Mutating a nanobody against a DjlA N-terminal domain-containing protein

The surface covered by the binder was largely helical, edged by loops, and mixed acidic with hydrophobic side chains. It belonged to a co-chaperone DjlA N-terminal domain-containing protein from the Bacteroidota/Chlorobiota group. All structures and binding outcomes described here were computed, not measured.

Target sequence: MEINQFTKDEKLALVGLIEHLLMADNVVSYEETEALRNVVSELGEHDYRSLIHDYKSIIENIDSFKQFLMNIERQEAREVIYGTLFEIAEADFFDENESELLDWLAKEWDLDISINKDETSI

Starting nanobody: QVQLVESGGGLVQAGGSLRLACIASGRTFLFDPRAWFRQAPGKEREFVAAITWTSWNTYYGESVKGRFTISRDNAKNTVYLQMNRLKPEDTAVYFCAAYRRRRGRRDPDEDEMFWGQGTQVTVSS

Predicted complex (target, then binder):
């Protein structure tokens, strides 16, 4: 499944989660910036700007954004969103906040994933 | 324990083509970067190609650029290596790999590589 096949809500979830991840410490790496440009390329510039505007209205209430994320029901879209976030976070090495966000998301979206949490074993 | 399984190796004439596949068990390594390496007898293991989960980023060893193409099918948790214009020097055991970073750490030297058992590719002159 490709991002251009997402519903508007699925696109908003992706873009909102990326913005939350990137703005957590007000530092954006070169690798995170390159991954963001790829997302913008897939969505188109106008659609991306519209989604950012909509996301900013949601982020001012983190509980409502979390409730919005629970409305994303299509499991294939959840996996694409999660994998995209994981790749962005991995590009600049995970910090603890990024790991917590991804762990929360995996649990809330019932994702069947393997995650190495500070251990070398699979 | 082996969680990556290569297939598609064999004997081929110089100038020919092969397509290797690497399947990961279940959903293991699904979101991790995946790679191909090769090892000829008596030589060090050599990087061939790598691909990220999105496929936005692909990387190739200099000796294979323009001839080999890495791709992935995330629905099947499978990575492919299309090898064209094969040469006798491409003869090697080809290994599939996955690259997993340790979370909570920022030292790339602590990252871990996971390996398949390999598949033999033999290119006859």
């Amino acid at each position: 499944m490709e991002i251009n096949q997402f519903t508007k809500d699925e696109k908003l979830a992706l873009v909102g989660l990326i913005e939350h991840l990137l703005m957590a410490d007000n530092v954006v790496s070169y690798e995170e910036t390159e991954a963001l440009r790829n997302v913008v390329s897939e969505l188109g510039e106008h659609d991306y700007r519209s989604l950012i505007h909509d996301y900013k209205s949601i982020i001012e209430n983190i509980d409502s954004f979390k409730q919005f994320l629970m409305n994303i029901e299509r499991q294939e879209a959840r996996e694409v969103i999660y994998g995209t976030l994981f790749e962005i976070a991995e590009a600049d090495f995970f910090d603890e906040n990024e790991s917590e966000l991804l762990d929360w998301l995996a649990k809330e979206w019932d994702l069947d994933i393997s995650i190495n949490k500070d251990e070398t074993s699979i | 324990q082996v969680q990556l399984v290569e297939s598609g190796g064999g004997l081929v004439q110089a100038g020919g083509s092969l397509r290797l596949a690497c399947i990961a068990s279940g959903r293991t390594f699904l979101f991790d970067p995946r790679a191909w390496f090769r090892q000829a007898p008596g030589k060090e293991r050599e990087f061939v190609a790598a691909i990220t989960w999105t496929s936005w980023n692909t990387y190739y060893g200099e000796s294979v650029k323009g001839r080999f193409t890495i791709s992935r099918d995330n629905a099947k948790n499978t990575v492919y290596l299309q090898m064209n214009r094969l040469k006798p020097e491409d003869t090697a055991v080809y290994f599939c790999a996955a690259y997993r970073r340790r979370r909570g750490r920022r030292d790339p030297d602590e990252d871990e590589m996971f390996w398949g058992q390999g598949t033999q590719v033999t290119v006859s002159s």

Residues were numbered sequentially along each chain, without an antibody scheme. Each variant was built on and compared with the reference, the best design so far, initially the starting nanobody.

The first variant changed Phe29 to Trp and Phe31 to Ile in CDR1. Phe29 had no steady contact, whereas Phe31 lay against target Tyr82, Gly83, Phe86 and Ile113. The pair was expected to lower affinity. No reliable pose emerged, but losing a ring from that hydrophobic patch was a plausible cause.

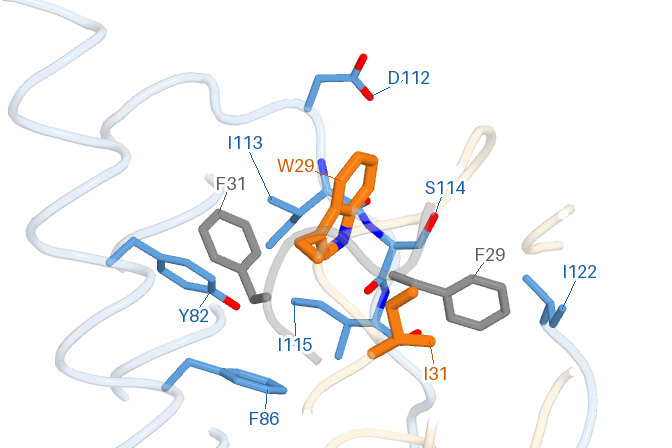
Phe31 to Ile and Phe29 to Trp, laid onto the earlier pose near target Tyr82, Phe86 and Ile113, with old side chains gray, new ones orange and target residues blue. Dashes in these pictures mark polar contacts in a single prediction; the text goes by what most predictions agree on, which may be fewer bonds.

In CDR3, Tyr99 to His was combined with Glu112 to Asp. Tyr99 only grazed target Glu90, and Glu112 had no regular partner. The predicted verdict on binding was little change. The variant could not be placed with confidence, leaving its contacts unknown, and was not kept.

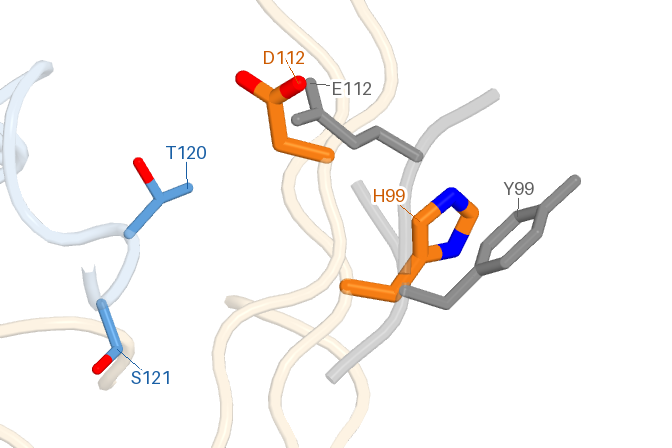
Glu112 to Asp and Tyr99 to His, with target Thr120 and Ser121.

Next came Trp53 to Phe and Thr58 to Lys in CDR2. Trp53 rested on target Glu79, Val80, Gly83 and Thr84, its backbone hydrogen-bonded to Glu87, while Thr58 made no steady contact. Predicted binding rose sharply, and this variant became the reference. Phe53 retained Val80, Gly83 and the backbone bond, and Lys58 found no partner. Binder Thr54 gained target Thr84, and binder Trp56 gained Ala35 and a hydrogen bond to Glu42, although binder Arg27 lost target Asp112. The smaller ring may have seated the loop better, but the lysine's share was not isolated.

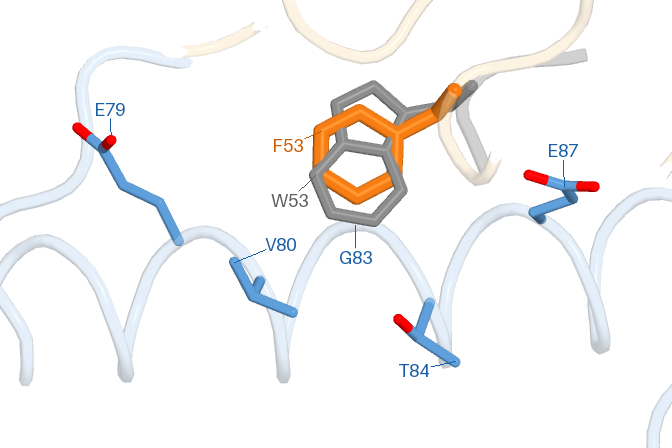
Trp53 to Phe, with target Val80, Gly83, Thr84 and Glu87.

Arg27 to His and Phe31 to Arg altered two CDR1 contacts. Arg27 formed a salt bridge with target Glu79, and Phe31 now touched Glu79, Tyr82, Gly83 and Ile113. In the model, the pair seemed to hurt binding badly. No dependable pose resulted. Histidine, short and mostly neutral, would probably forfeit the salt bridge, while arginine would bring charge into a largely nonpolar patch.

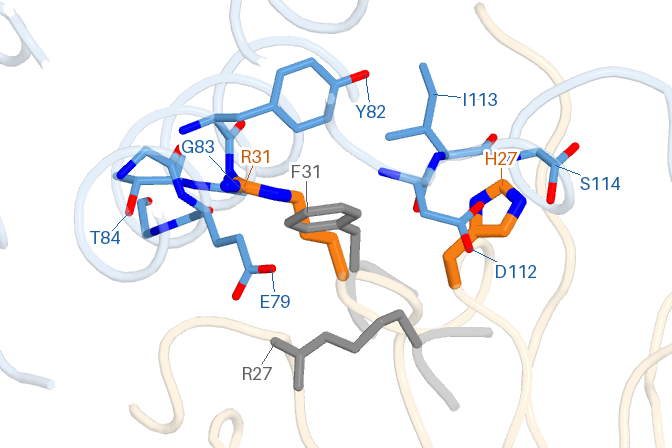
Phe31 to Arg and Arg27 to His, laid onto the earlier pose near target Glu79, Tyr82 and Ile113.

Phe31 to Leu and Phe53 to Arg replaced both rings lying over target Gly83, the second of which also touched Val80. According to the prediction, the binder became far worse at holding the target. Its placement was uncertain. Glycine leaves a flat spot on a helix, which these flexible side chains might cover less well than rings.

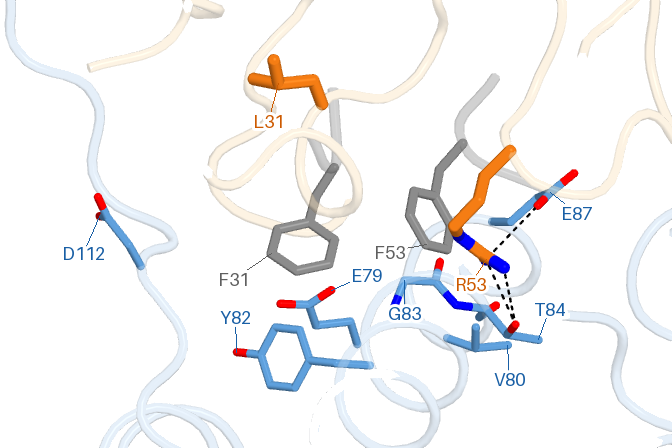
Phe53 to Arg and Phe31 to Leu, with target Val80, Tyr82 and Gly83.

Another variant paired Phe53 to Trp, at the contact with target Val80 and Gly83, with Gly104 to Phe in CDR3, where the glycine brushed target Phe94. Affinity was expected to fall steeply. Trp53 kept its predecessor's contacts and Phe104 skimmed target Asp103, but the pose shifted. Binder Arg101 gained target Phe86, while binder Phe31 lost Tyr82, Thr54 lost Thr84 and Trp56 lost its bond to Glu42. This partial reversal of the earlier gains suggested that tryptophan was too bulky at 53, though Phe104 may have contributed.

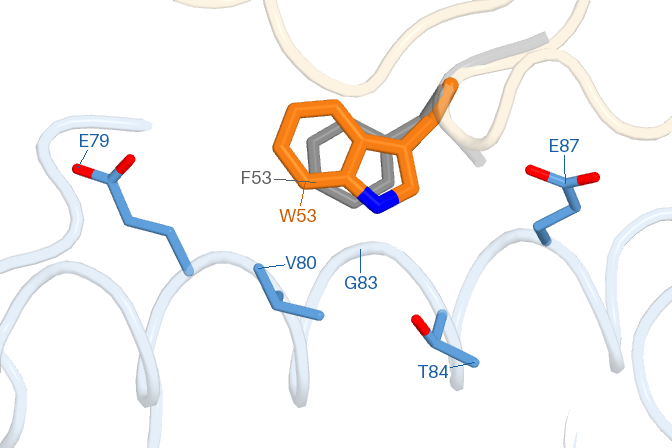
Phe53 to Trp, with target Val80, Gly83 and Glu87.

Phe31 to Ile was then joined by Gly104 to Arg, altering the ring beside target Tyr82 and the glycine near target Phe94. The computed verdict was much weaker binding. In a shifted pose, Ile31 touched target Tyr82, Gly83, Phe86 and Ile113 but not Glu79, and Arg104 grazed Phe93. With so much packing retained, the contacts did not explain the size of the loss.

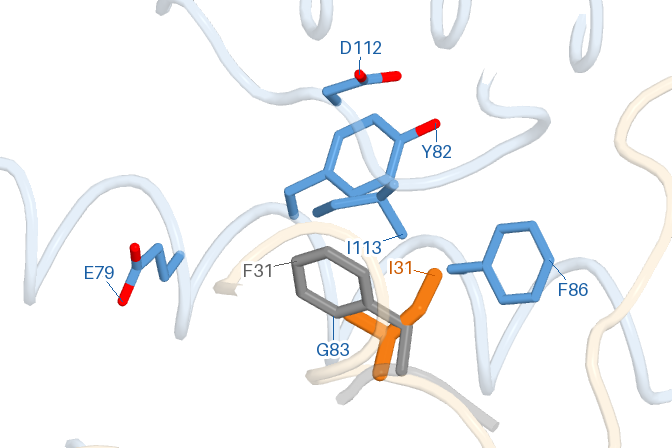
Phe31 to Ile, with target Tyr82, Gly83, Phe86 and Ile113.

Arg27 to Tyr and Asn57 to Leu replaced the salt-bridge partner of target Glu79 and a CDR2 residue at the fringe of target Glu87. Modelled binding dropped markedly. Tyr27 hydrogen-bonded to target Gln75 and Glu79 and lay against Leu111, Asp112 and Ile113, while Leu57 met Glu34. The pose moved, and binder Trp56 lost its bond to Glu42. The added neutral contacts apparently could not offset the lost charge pair or the displacement.

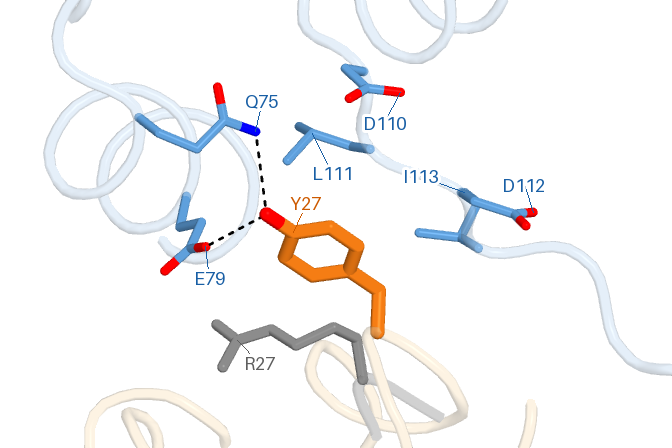
Arg27 to Tyr, with target Gln75, Glu79, Asp112 and Ile113.

Phe31 to Tyr added a hydroxyl to the ring on target Glu79, Tyr82, Gly83 and Ile113. It came with Arg102 to His, at a CDR3 position that lightly touched target Lys117 and Asp118. The pair seemed not to matter for predicted binding and was not kept. Tyr31 preserved the same contacts, His102 had no steady partner, and binder Thr28 gained target Ile115. Retaining a six-membered ring probably preserved the fit.

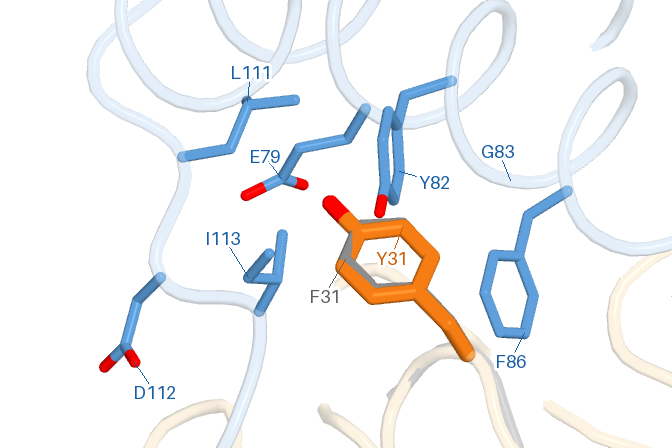
Phe31 to Tyr, with target Glu79, Tyr82, Gly83 and Ile113.

Arg27 to Val and Arg103 to Asn removed two positive charges. Arg27 paired with target Glu79, while binder Arg103 paired with target Asp103 and leaned on Phe86. The prediction made the binder worse at holding the target. The pose shifted, Val27 scarcely reached target Glu79 and Asp112, and Asn103 made no steady contact. Both replacements were probably too short to compensate for the lost salt bridges.

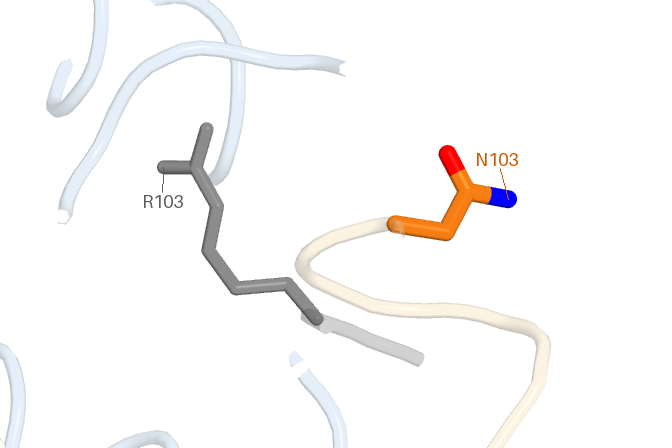
Arg103 to Asn, with the old binder laid onto the new pose and no target residue close enough to draw.

Thr52 to Ile and Trp56 to Met both lay in CDR2. Thr52 hydrogen-bonded to target Glu87, and Trp56 spanned Ala35, Asn38, Val39 and Thr84 while bonding to Glu42. These mutations were expected to lower affinity greatly. No trustworthy pose was obtained. Neither new side chain could donate a hydrogen bond, and methionine lacks the broad face of tryptophan, so either could have been responsible.

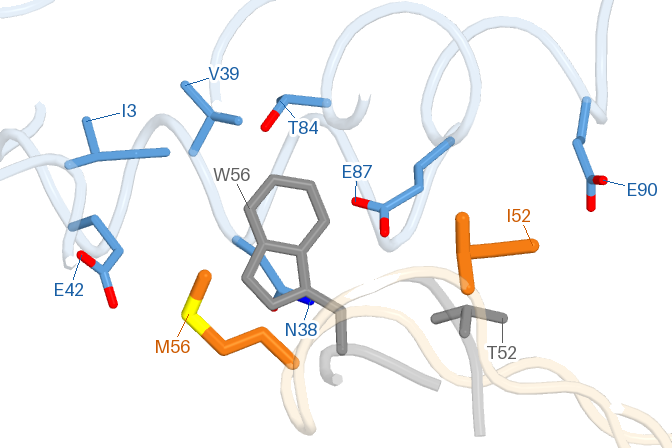
Trp56 to Met and Thr52 to Ile, with target Asn38, Val39, Glu42 and Glu87.

Arg27 to Lys kept the charge facing target Glu79, while Phe31 to Gly removed the ring from target Tyr82, Gly83 and Ile113. The predicted verdict was far poorer binding. The pose was unresolved. An emptied hydrophobic contact seemed the likelier cause, so whether lysine could serve at 27 remained open.

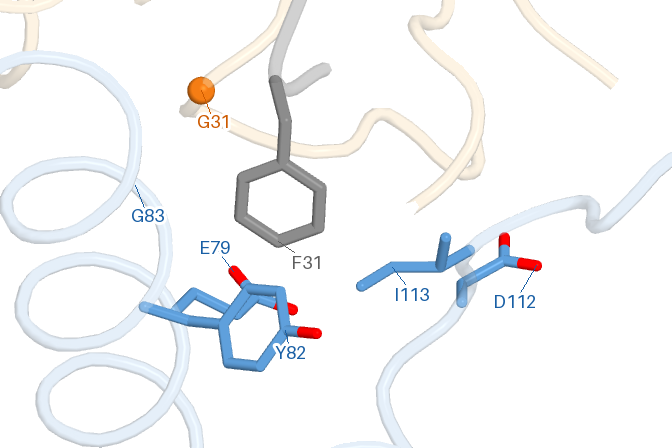
Phe31 to Gly, with target Tyr82, Gly83 and Ile113.

Phe53 to Tyr, over target Val80 and Gly83, was combined with Asp109 to Gly, at a CDR3 position without steady contacts. Computed binding stayed about level, and the reference stood. In a shifted pose, Tyr53 kept Gly83 and the backbone bond to Glu87 but lost Val80, and Gly109 remained unengaged. Binder Arg27 regained target Asp112, now with a salt bridge, perhaps balancing that loss.

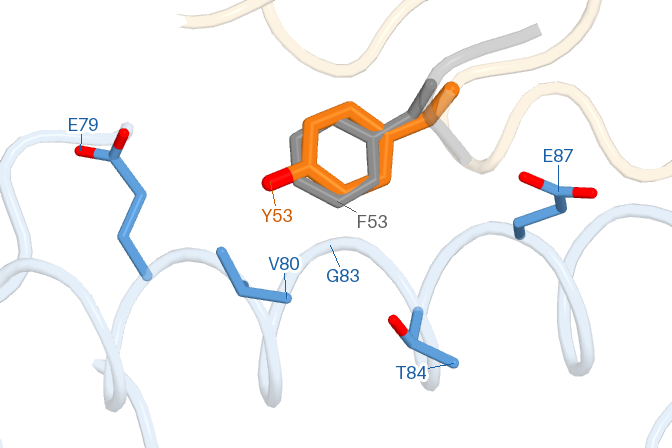
Phe53 to Tyr, with target Val80, Gly83 and Glu87.

Asp107 to Glu and Glu112 to Asp changed the lengths of two acidic CDR3 side chains, neither in steady contact with the target. The pair seemed to help modelled binding, and the variant became the reference. Neither new residue gained a partner, and binder Arg103 lost target Phe86, so the contacts did not explain the improvement. An effect on loop conformation was possible.

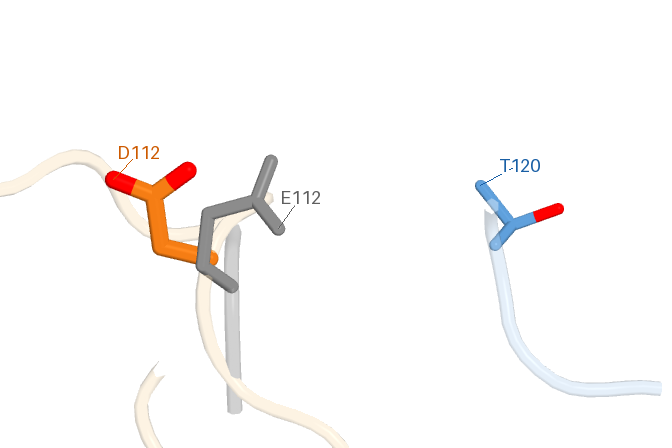
Binder Glu112 to Asp, with target Thr120.

Arg103 to Phe and Gly104 to Leu replaced the salt-bridge partner of target Asp103 and a glycine that now lacked steady contact. By the prediction, the binder was no better or worse at holding the target, and the pair was not kept. The pose shifted, with Phe103 settling on target Phe86 and Leu104 finding no partner. Aromatic packing may have replaced the salt bridge, as asparagine could not.

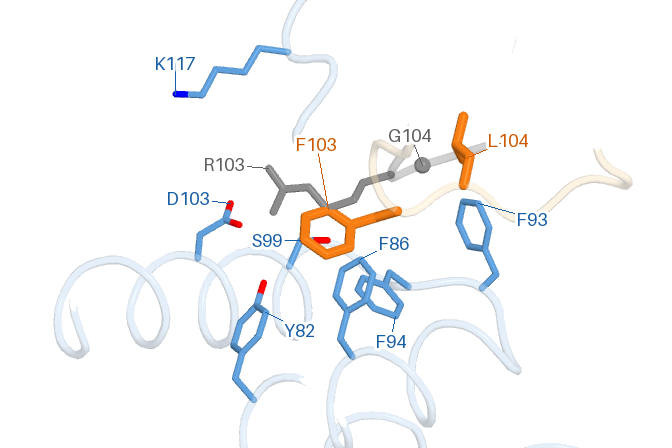
Arg103 to Phe and Gly104 to Leu, with target Phe86, Phe93 and Asp103.

The best design overall carried Trp53 to Phe, Thr58 to Lys, Asp107 to Glu and Glu112 to Asp. It had a confidently modelled interface and was predicted to bind far better than the start.

Final sequence: QVQLVESGGGLVQAGGSLRLACIASGRTFLFDPRAWFRQAPGKEREFVAAITFTSWNKYYGESVKGRFTISRDNAKNTVYLQMNRLKPEDTAVYFCAAYRRRRGRREPDEDDMFWGQGTQVTVSS

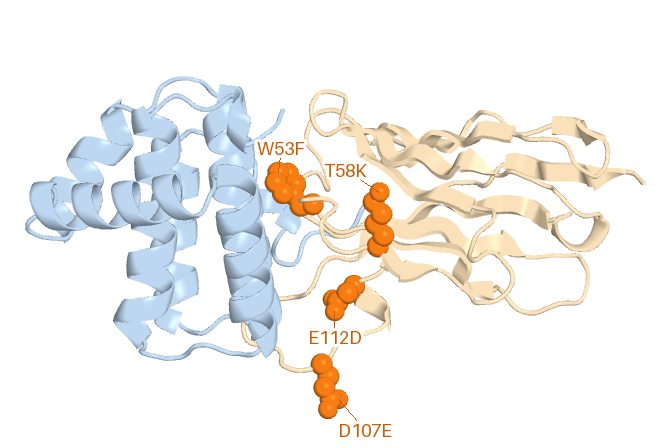
The final complex, with the target pale blue, the binder pale orange and side chains differing from the start as orange spheres.

Although mutations always came in pairs, the predictions consistently favored phenylalanine or tyrosine at binder positions 31 and 53, covering target Gly83 and its neighbors. They also favored retaining Arg27 against target Glu79, Trp56 across target Ala35, Asn38, Val39 and Thr84, and the hydroxyls of Thr52 and Thr54 at target Glu87, though Thr54 was never varied. Binder position 103 appeared to accept either arginine for target Asp103 or phenylalanine for target Phe86. The predictions weighed against non-aromatic residues at 31, tryptophan or arginine at 53, neutral residues at 27, and giving up the CDR2 hydrogen-bond donors at 52 and 56 together.